Mutating a nanobody against an anti-sigma factor antagonist

The target was an anti-sigma factor antagonist from Phycisphaerales, possibly a single domain of the full protein.

Target sequence: MAEANSGSLMVQHIGEAHVIEFMETNILDQIVIERIKEQMLGVIEKAGHPKILISFENVKHISSAMLGTLMAVNKAVKAAKGELRLCSIDKNLMEVFKLTRLDKVLKIHKNPQAALDPKFVGG

The binder was a nanobody of 126 residues, numbered sequentially like the target rather than by an antibody scheme.

Starting sequence: QVQLQESGGGLVMTGGSLRLSCAVSGRTSSVKAVAWFRQAPGKEREFVSGMRLGDEYTYSADSVKDRFTISRDKTKNTVYLQMNSLKPEDTAVYYCAAKVGPVGIFDWAESNFDYWGQGTQVTVSS

Predicted complex (target, then binder):
């Protein structure tokens, strides 16, 4: 059953996994980023062992604040004994992940088909 | 302002193949997904197969997933539906549709699509 949030995120479910899509193409505004952080941490707190996939399909630009948010989310997911995966990062945005070495810390997949394997989805 | 033009329909025998094309024009950079729908005589229009253009994620209805493949040619702004092992029940008018703005992995209901083509007839005979 899919659940859409107003504003910045669309959250959907497949099995045990939460699939998060961004509504914004450019994630640069500090107020928007703080709201995204609160929403993501909220999803993590409600789940037992959260399985989170974050899709960047709609995203072209992010700020350093959003990179920090991704690291905070990764830490929270690990603390909850869950798993965080990212996908659908375009070439230009991937360069940012590589320059900051986040591609070595975060599990990045090509797209949802690659990221949503049976072990991650469950059932 | 996005415009869609289907082509490639026609008459084919059971077991045959067709490839449909959906040419996308106008403000093509705003299009995030393209999908194929079909409407058989006396039935509601139903989803067939769709693609998110940014990450090329695809999703197909169970009834066609083993036989139909969606693909695209970025250089021509064209999305294709390769239909193999055609059956009489595949007879329908096939429409392509486009979504501007984000589309989730399960958001393939026809009400989610903003622009529609005029349709192309596919007839599968015994």
């Amino acid at each position: 059953m899919a659940e859409a949030n107003s504003g910045s995120l669309m959250v959907q479910h497949i099995g045990e996994a939460h699939v998060i899509e961004f509504m914004e193409t450019n994630i640069l505004d500090q107020i928007v980023i703080e709201r995204i952080k609160e929403q993501m941490l909220g999803v993590i707190e409600k789940a037992g062992h959260p399985k989170i996939l974050i899709s960047f399909e709609n995203v072209k630009h992010i700020s350093s604040a959003m990179l920090g948010t991704l690291m905070a989310v990764n830490k929270a997911v690990k603390a909850a004994k869950g798993e965080l995966r990212l996908c659908s990062i375009d070439k230009n945005l991937m360069e940012v992940f590589k320059l900051t070495r986040l591609d070595k810390v975060l599990k990045i997949h090509k797209n949802p088909q690659a990221a949503l394997d049976p072990k991650f989805v469950g059932g | 302002q996005v415009q869609l033009q289907e082509s490639g329909g026609g008459l084919v025998m059971t077991g045959g193949s067709l490839r449909l094309s959906c040419a996308v024009s106008g403000r093509t950079s705003s299009v995030k997904a393209v999908a194929w729908f079909r409407q058989a005589p006396g039935k509601e229009r139903e989803f067939v197969s769709g693609m998110r253009l940014g990450d090329e994620y695809t999703y197909s209805a169970d009834s066609v997933k083993d036989r139909f493949t969606i693909s695209r040619d970025k250089t021509k702004n064209t999305v294709y539906l390769q239909m193999n092992s055609l059956k009489p029940e595949d007879t329908a008018v096939y429409y392509c549709a486009a979504k501007v703005g984000p589309v989730g992995i399960f958001d393939w209901a026809e009400s989610n699509f903003d622009y529609w083509g005029q349709g192309t007839q596919v007839t599968v005979s015994s």

The site on the target comprised strand residues M10, Q12, H13, I14, V19, E21 and F22, loop residues M23, E57, N58, S88, N111 and L116, and helix residues P112 and Q113. The binder met it with CDR2 and CDR3. However plausible they seem, all structures and binding effects described here were computed, not measured.

1. P102R, G104F and F106N in the binder's CDR3 raised predicted binding over the starting design. P102 had rested on target M23 and N58; arginine kept the N58 contact, formed a salt bridge with target E57 and hydrogen-bonded to the backbone of target F22. F104 covered target M10, E21 and M23, where glycine had hardly reached the surface. N106 gave up phenylalanine's packing on target I14 and only grazed the strand. Charge pairing and added nonpolar contact plausibly helped, although no mutation was isolated. All three were carried forward.

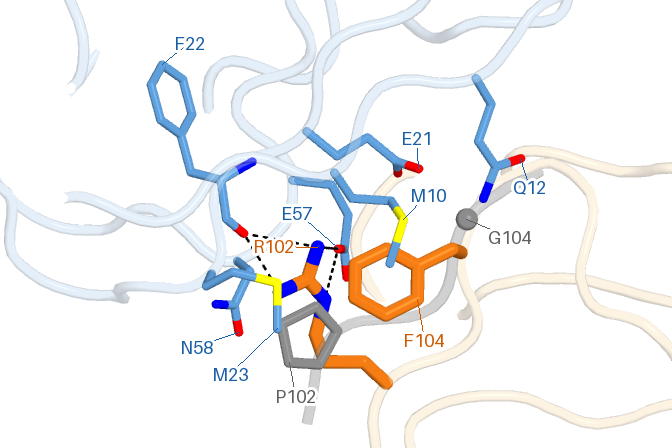
P102R and G104F near target M10, E21, F22, M23, E57 and N58, with old side chains gray, new ones orange and target residues blue. Dashes in these pictures mark polar contacts in a single prediction; the text counts only contacts that most of the models share.

2. D55W and Y57L in CDR2 appeared to impair predicted binding severely, and the variant could not be placed reliably on the target. Binder D55 had hydrogen-bonded to target S88 and N111, while Y57 lay against target P112 and Q113. Tryptophan may have crowded a polar spot, or leucine offered too little flat surface. Neither was kept.

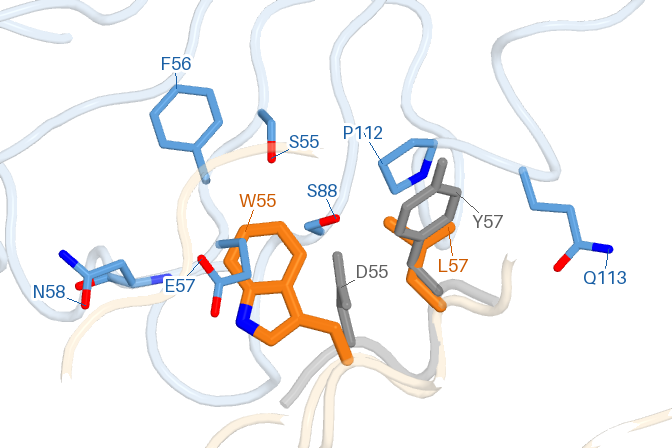
D55W and Y57L, laid onto the earlier pose, near target E57, S88, P112 and Q113.

3. The predicted effect of T58Q in CDR2 and I105V in CDR3 was stronger binding. Q58 lost threonine's hydrogen bond to target Q113. V105 lost packing on target I14 and E21 but kept V19 and P112, and its backbone now bonded to target Q12 as well as E21. Binder D107 also gained a hydrogen bond to Q12. A better fit of CDR3 along the strands may have outweighed the losses. This variant became the running best.

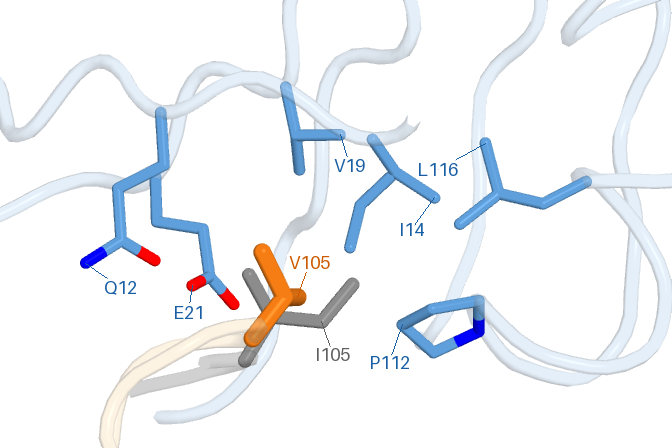
I105V among target Q12, I14, V19, E21, P112 and L116.

4. With E56D, Y57W and Q58T in CDR2, predicted binding fell far below the running best. D56 preserved a salt bridge with target K110 and added a backbone hydrogen bond to target N111. W57 extended tyrosine's packing to N111, and T58 regained its bond to target Q113. In CDR3, V105 gained target I14 but left Q12 and P112, and N106 left I14. These mixed changes did not readily explain so large a fall. The variant was discarded.

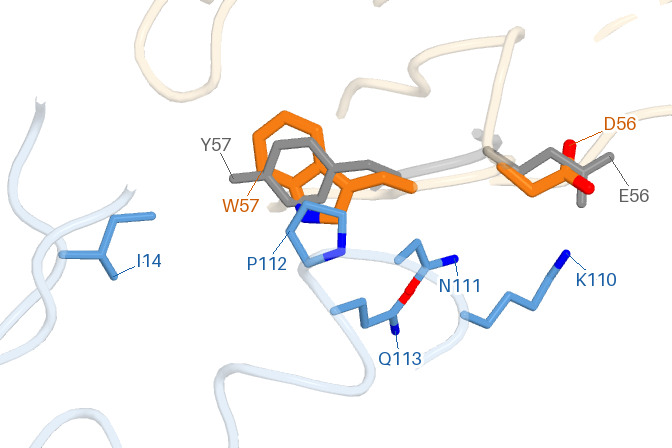
Y57W and E56D beside target I14, K110, N111, P112 and Q113.

5. R52P, D55L and R102F appeared to weaken modelled binding greatly, leaving no trustworthy arrangement of the complex. Binder R52 and R102 had formed salt bridges with target E21 and E57, respectively, and D55 had made polar contacts. Three nonpolar replacements presumably left this acidic patch without partners. The running best stood.

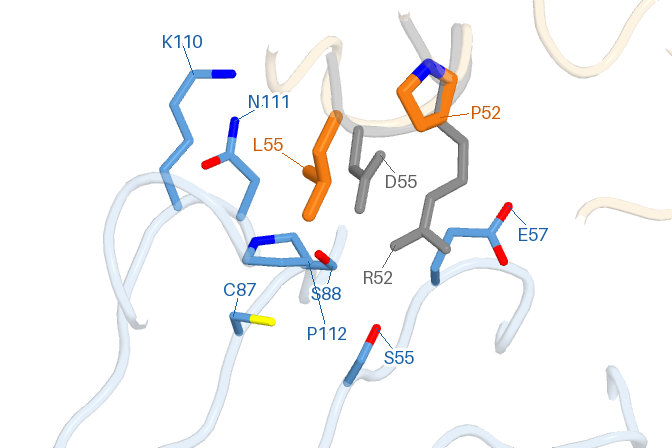
D55L and R52P, laid onto the earlier pose, near target E57, S88, K110, N111 and P112.

6. The expected effect of Y57F, R102P and N106F was much weaker binding, with an uncertain pose. F57 removed only a hydroxyl, but P102 could not pair with target E57. Binder N106 had by now settled against target Q12 and I14 and hydrogen-bonded to the backbone of target H13, a bond that a phenyl ring cannot make. Losing these polar links in CDR3 was a plausible cause, and the mutations were dropped.

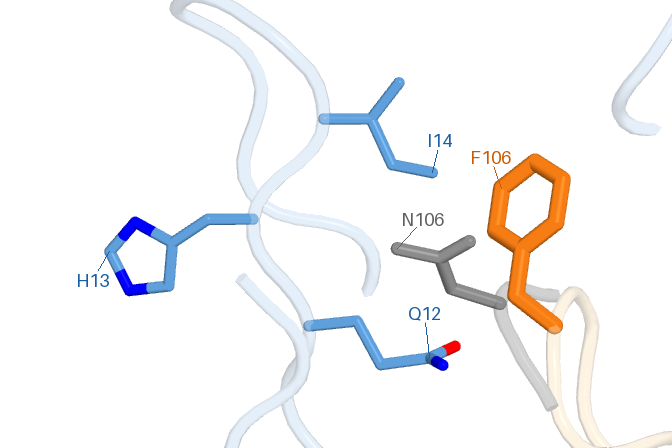
N106F beside target Q12, H13 and I14.

7. R52G, Y57V and F104L on the binder sent predicted binding sharply down, and no dependable pose emerged. Glycine removed the side chain that paired with target E21. Valine and leucine replaced the rings lying on target P112 and Q113 and on target M10, E21 and M23. Any of these losses could have been responsible, and none was retained.

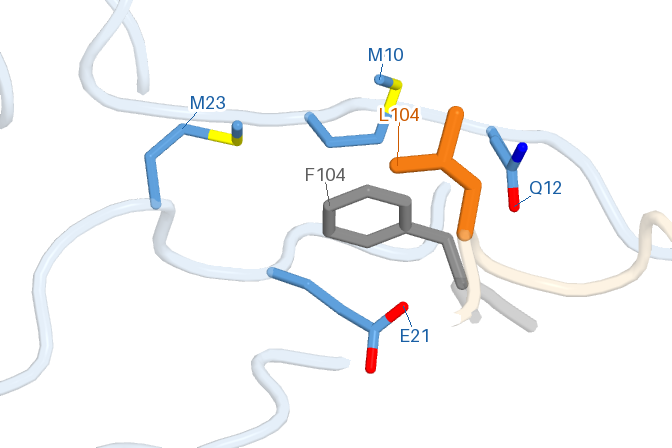
F104L, laid onto the earlier pose, near target M10, Q12, E21 and M23.

8. E56D, Y57W and V105I appeared to improve predicted binding. W57 reached beyond target P112 and Q113 to I14 and L116, and I105 added the same two residues to valine's contacts. Binder Y59 also met target I14, and Q58 gained a backbone hydrogen bond to target Q113. A fuller hydrophobic cluster probably compensated for D56 losing the salt bridge to target K110 and D55 leaving target S88. Variant 4 had also contained D56 and W57, so their value seemed to depend on having Q58, I105 or both. This variant became the running best.

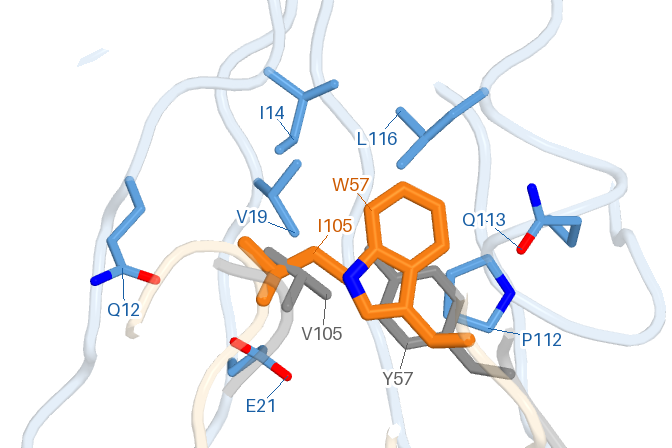
V105I and Y57W among target Q12, I14, V19, E21, P112, Q113 and L116.

9. The predicted effect of D55Y, I105Y and N106E was a steep loss of binding, with no reliable pose. Binder D55 was now peripheral, but I105 sat among target Q12, I14, V19, P112 and L116, where tyrosine may have been too large. Glutamate at 106 also lacked asparagine's ability to donate a side-chain hydrogen bond to the target backbone. The variant was set aside.

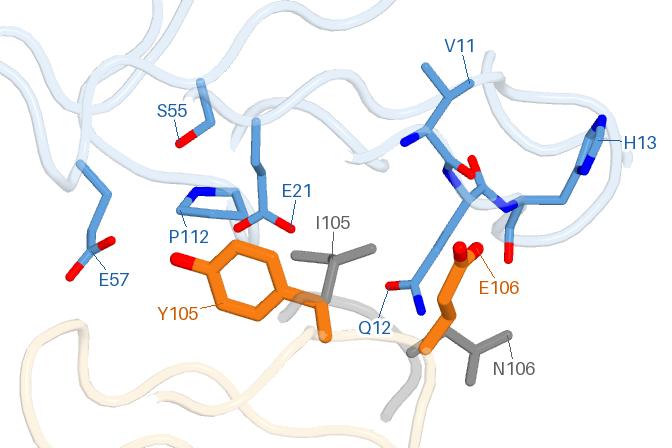
I105Y and N106E, laid onto the earlier pose, near target Q12, H13, E21 and P112.

10. Q58T, F104G and N106F on the binder put predicted binding far below the running best, and the placement became doubtful. All three restored starting residues. The reversal removed the ring covering target M10 and M23 and the amide beside target H13, which probably mattered more than changing Q58, whose bond to target Q113 involved backbone. The running best was unchanged.

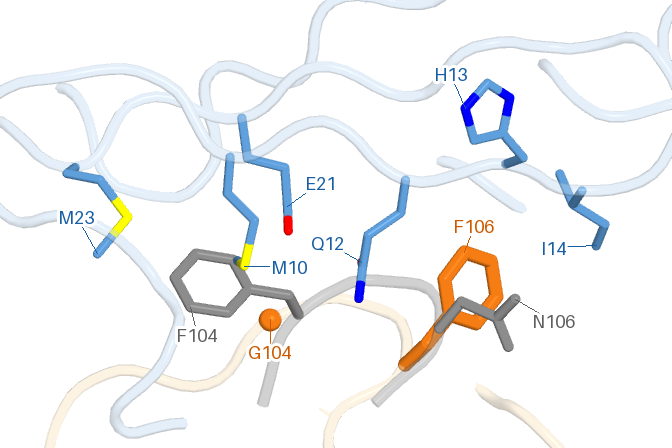
N106F and F104G beside target M10, Q12, H13, I14, E21 and M23.

11. Y59S, I105G and D107S appeared to impair modelled binding heavily, and the complex could not be predicted with confidence. Binder Y59 and I105 had both pressed on target I14, and D107 had hydrogen-bonded to target Q12. The smaller residues presumably hollowed out the hydrophobic cluster, and glycine may also have loosened CDR3. They were not kept.

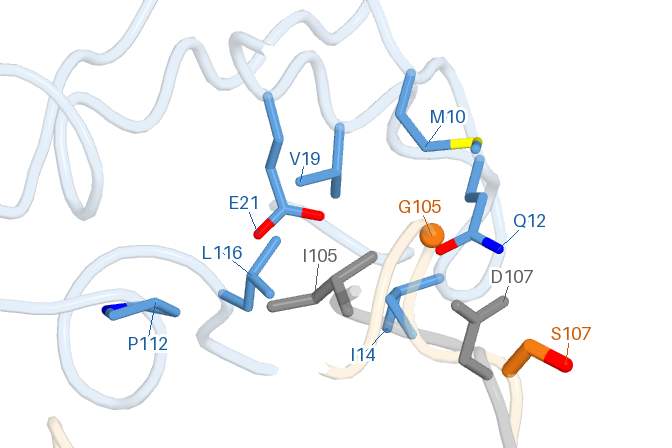
I105G and D107S, laid onto the earlier pose, near target Q12, I14, V19, P112 and L116.

12. The expected effect of R52I, W57T and I105Y was far weaker binding, without a credible pose. Isoleucine could not form the salt bridge with target E21, and threonine was probably too short to span target I14, P112, Q113 and L116. Tyrosine again replaced I105, but its own contribution could not be separated. The variant was rejected.

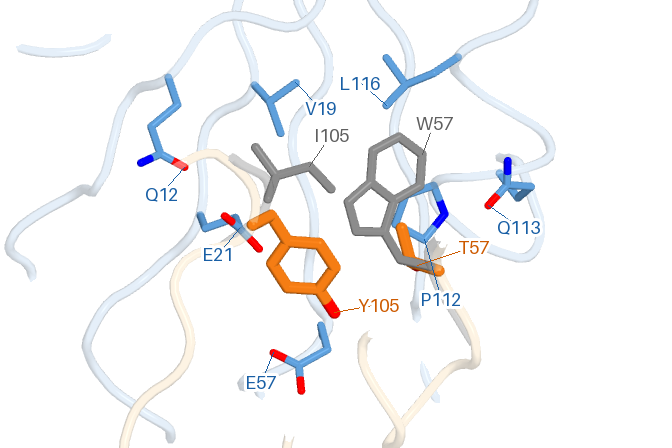
I105Y and W57T, laid onto the earlier pose, near target V19, E21, P112, Q113 and L116.

13. D56Q, F104G and N106Y on the binder lowered predicted binding greatly and left the pose unresolved. D56 had only brushed target Q113, so suspicion fell on CDR3. As in variant 10, the ring over target M10 and M23 was removed while an aromatic residue replaced the asparagine bonded to target H13. The running best remained.

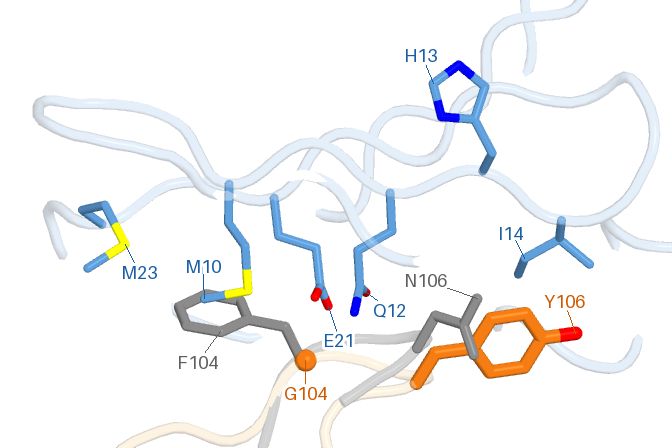
N106Y and F104G beside target M10, Q12, H13, I14, E21 and M23.

14. R102M, I105Y and N106Q appeared to damage predicted binding badly, giving no convincing pose. Methionine kept much of arginine's length but not the charge that paired with target E57. Glutamine kept an amide but extended it by one carbon, perhaps too far for target H13. Tyrosine may again have crowded the space by target V19. None was carried forward.

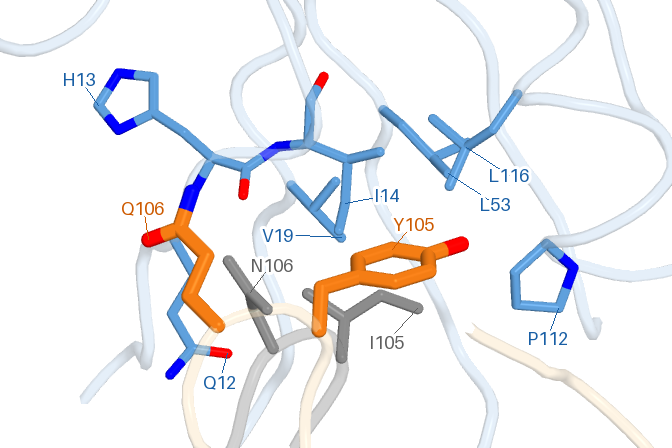
I105Y and N106Q, laid onto the earlier pose, near target Q12, H13, I14, V19, P112 and L116.

15. The predicted effect of D55K and F104N was a large drop in binding, with the binder's position uncertain. Asparagine was a small, polar substitute for the ring on target M10 and M23. Binder D55 had made only faint contacts, although lysine's reversed charge could also have contributed. The variant was discarded.

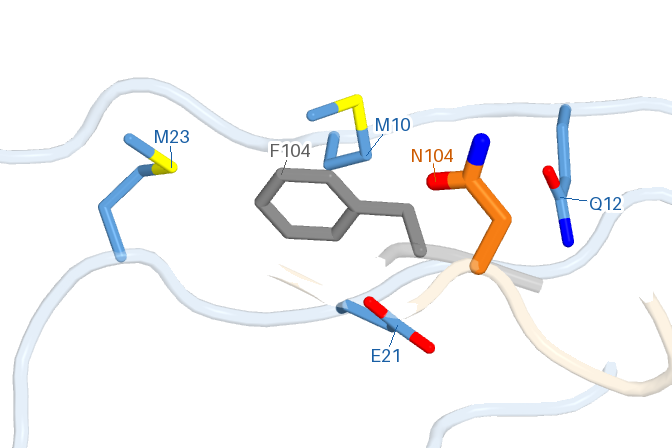
F104N beside target M10, Q12, E21 and M23.

16. F104R and I105V on the binder took predicted binding far below the running best, again without a secure pose. Valine had been accommodated in variant 3, which made arginine the likelier cause. Although target E21 lay nearby, the flanking target methionines seemed to suit a nonpolar ring better than a charge. Neither mutation was kept.

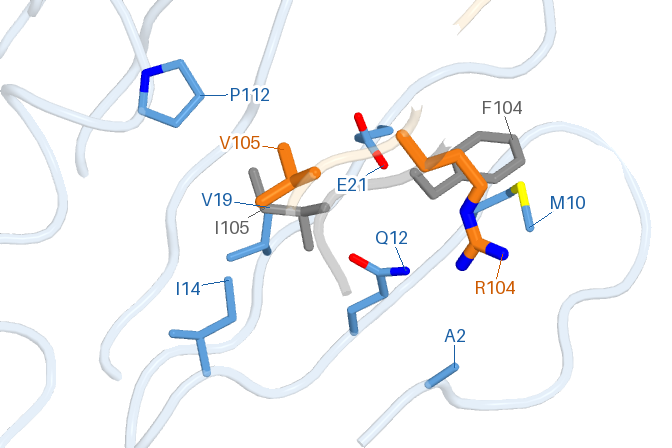
I105V and F104R among target M10, Q12, I14, V19, E21 and P112.

Variant 8 was the best overall, carrying E56D, Y57W, T58Q, P102R, G104F and F106N relative to the start. It was predicted to bind far better than the starting design, and its interface was modelled with confidence.

Final sequence: QVQLQESGGGLVMTGGSLRLSCAVSGRTSSVKAVAWFRQAPGKEREFVSGMRLGDDWQYSADSVKDRFTISRDKTKNTVYLQMNSLKPEDTAVYYCAAKVGRVFINDWAESNFDYWGQGTQVTVSS

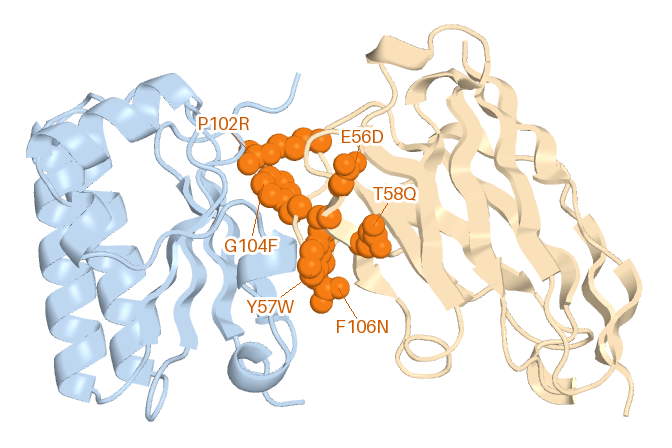
The final complex, with the target pale blue, the binder pale orange and side chains differing from the start as orange spheres.

Since mutations always came in groups, the preferences at single positions remained inferences. The predictions favored arginines at binder positions 52 and 102, facing target E21 and E57, and phenylalanine at 104 over target M10 and M23. They favored a branched aliphatic residue at 105, ultimately isoleucine, which joined binder W57 and Y59 in covering the patch formed by target I14, V19, P112 and L116. At the polar margins they favored N106 and D107 along target Q12 and H13, and Q58 beside target Q113. Binder positions 55 and 56 made little contact in the end. The changes to avoid, by these predictions, were removing either arginine, shrinking the ring at 57, replacing F104, putting glycine or tyrosine at 105, and exchanging N106 for a larger residue.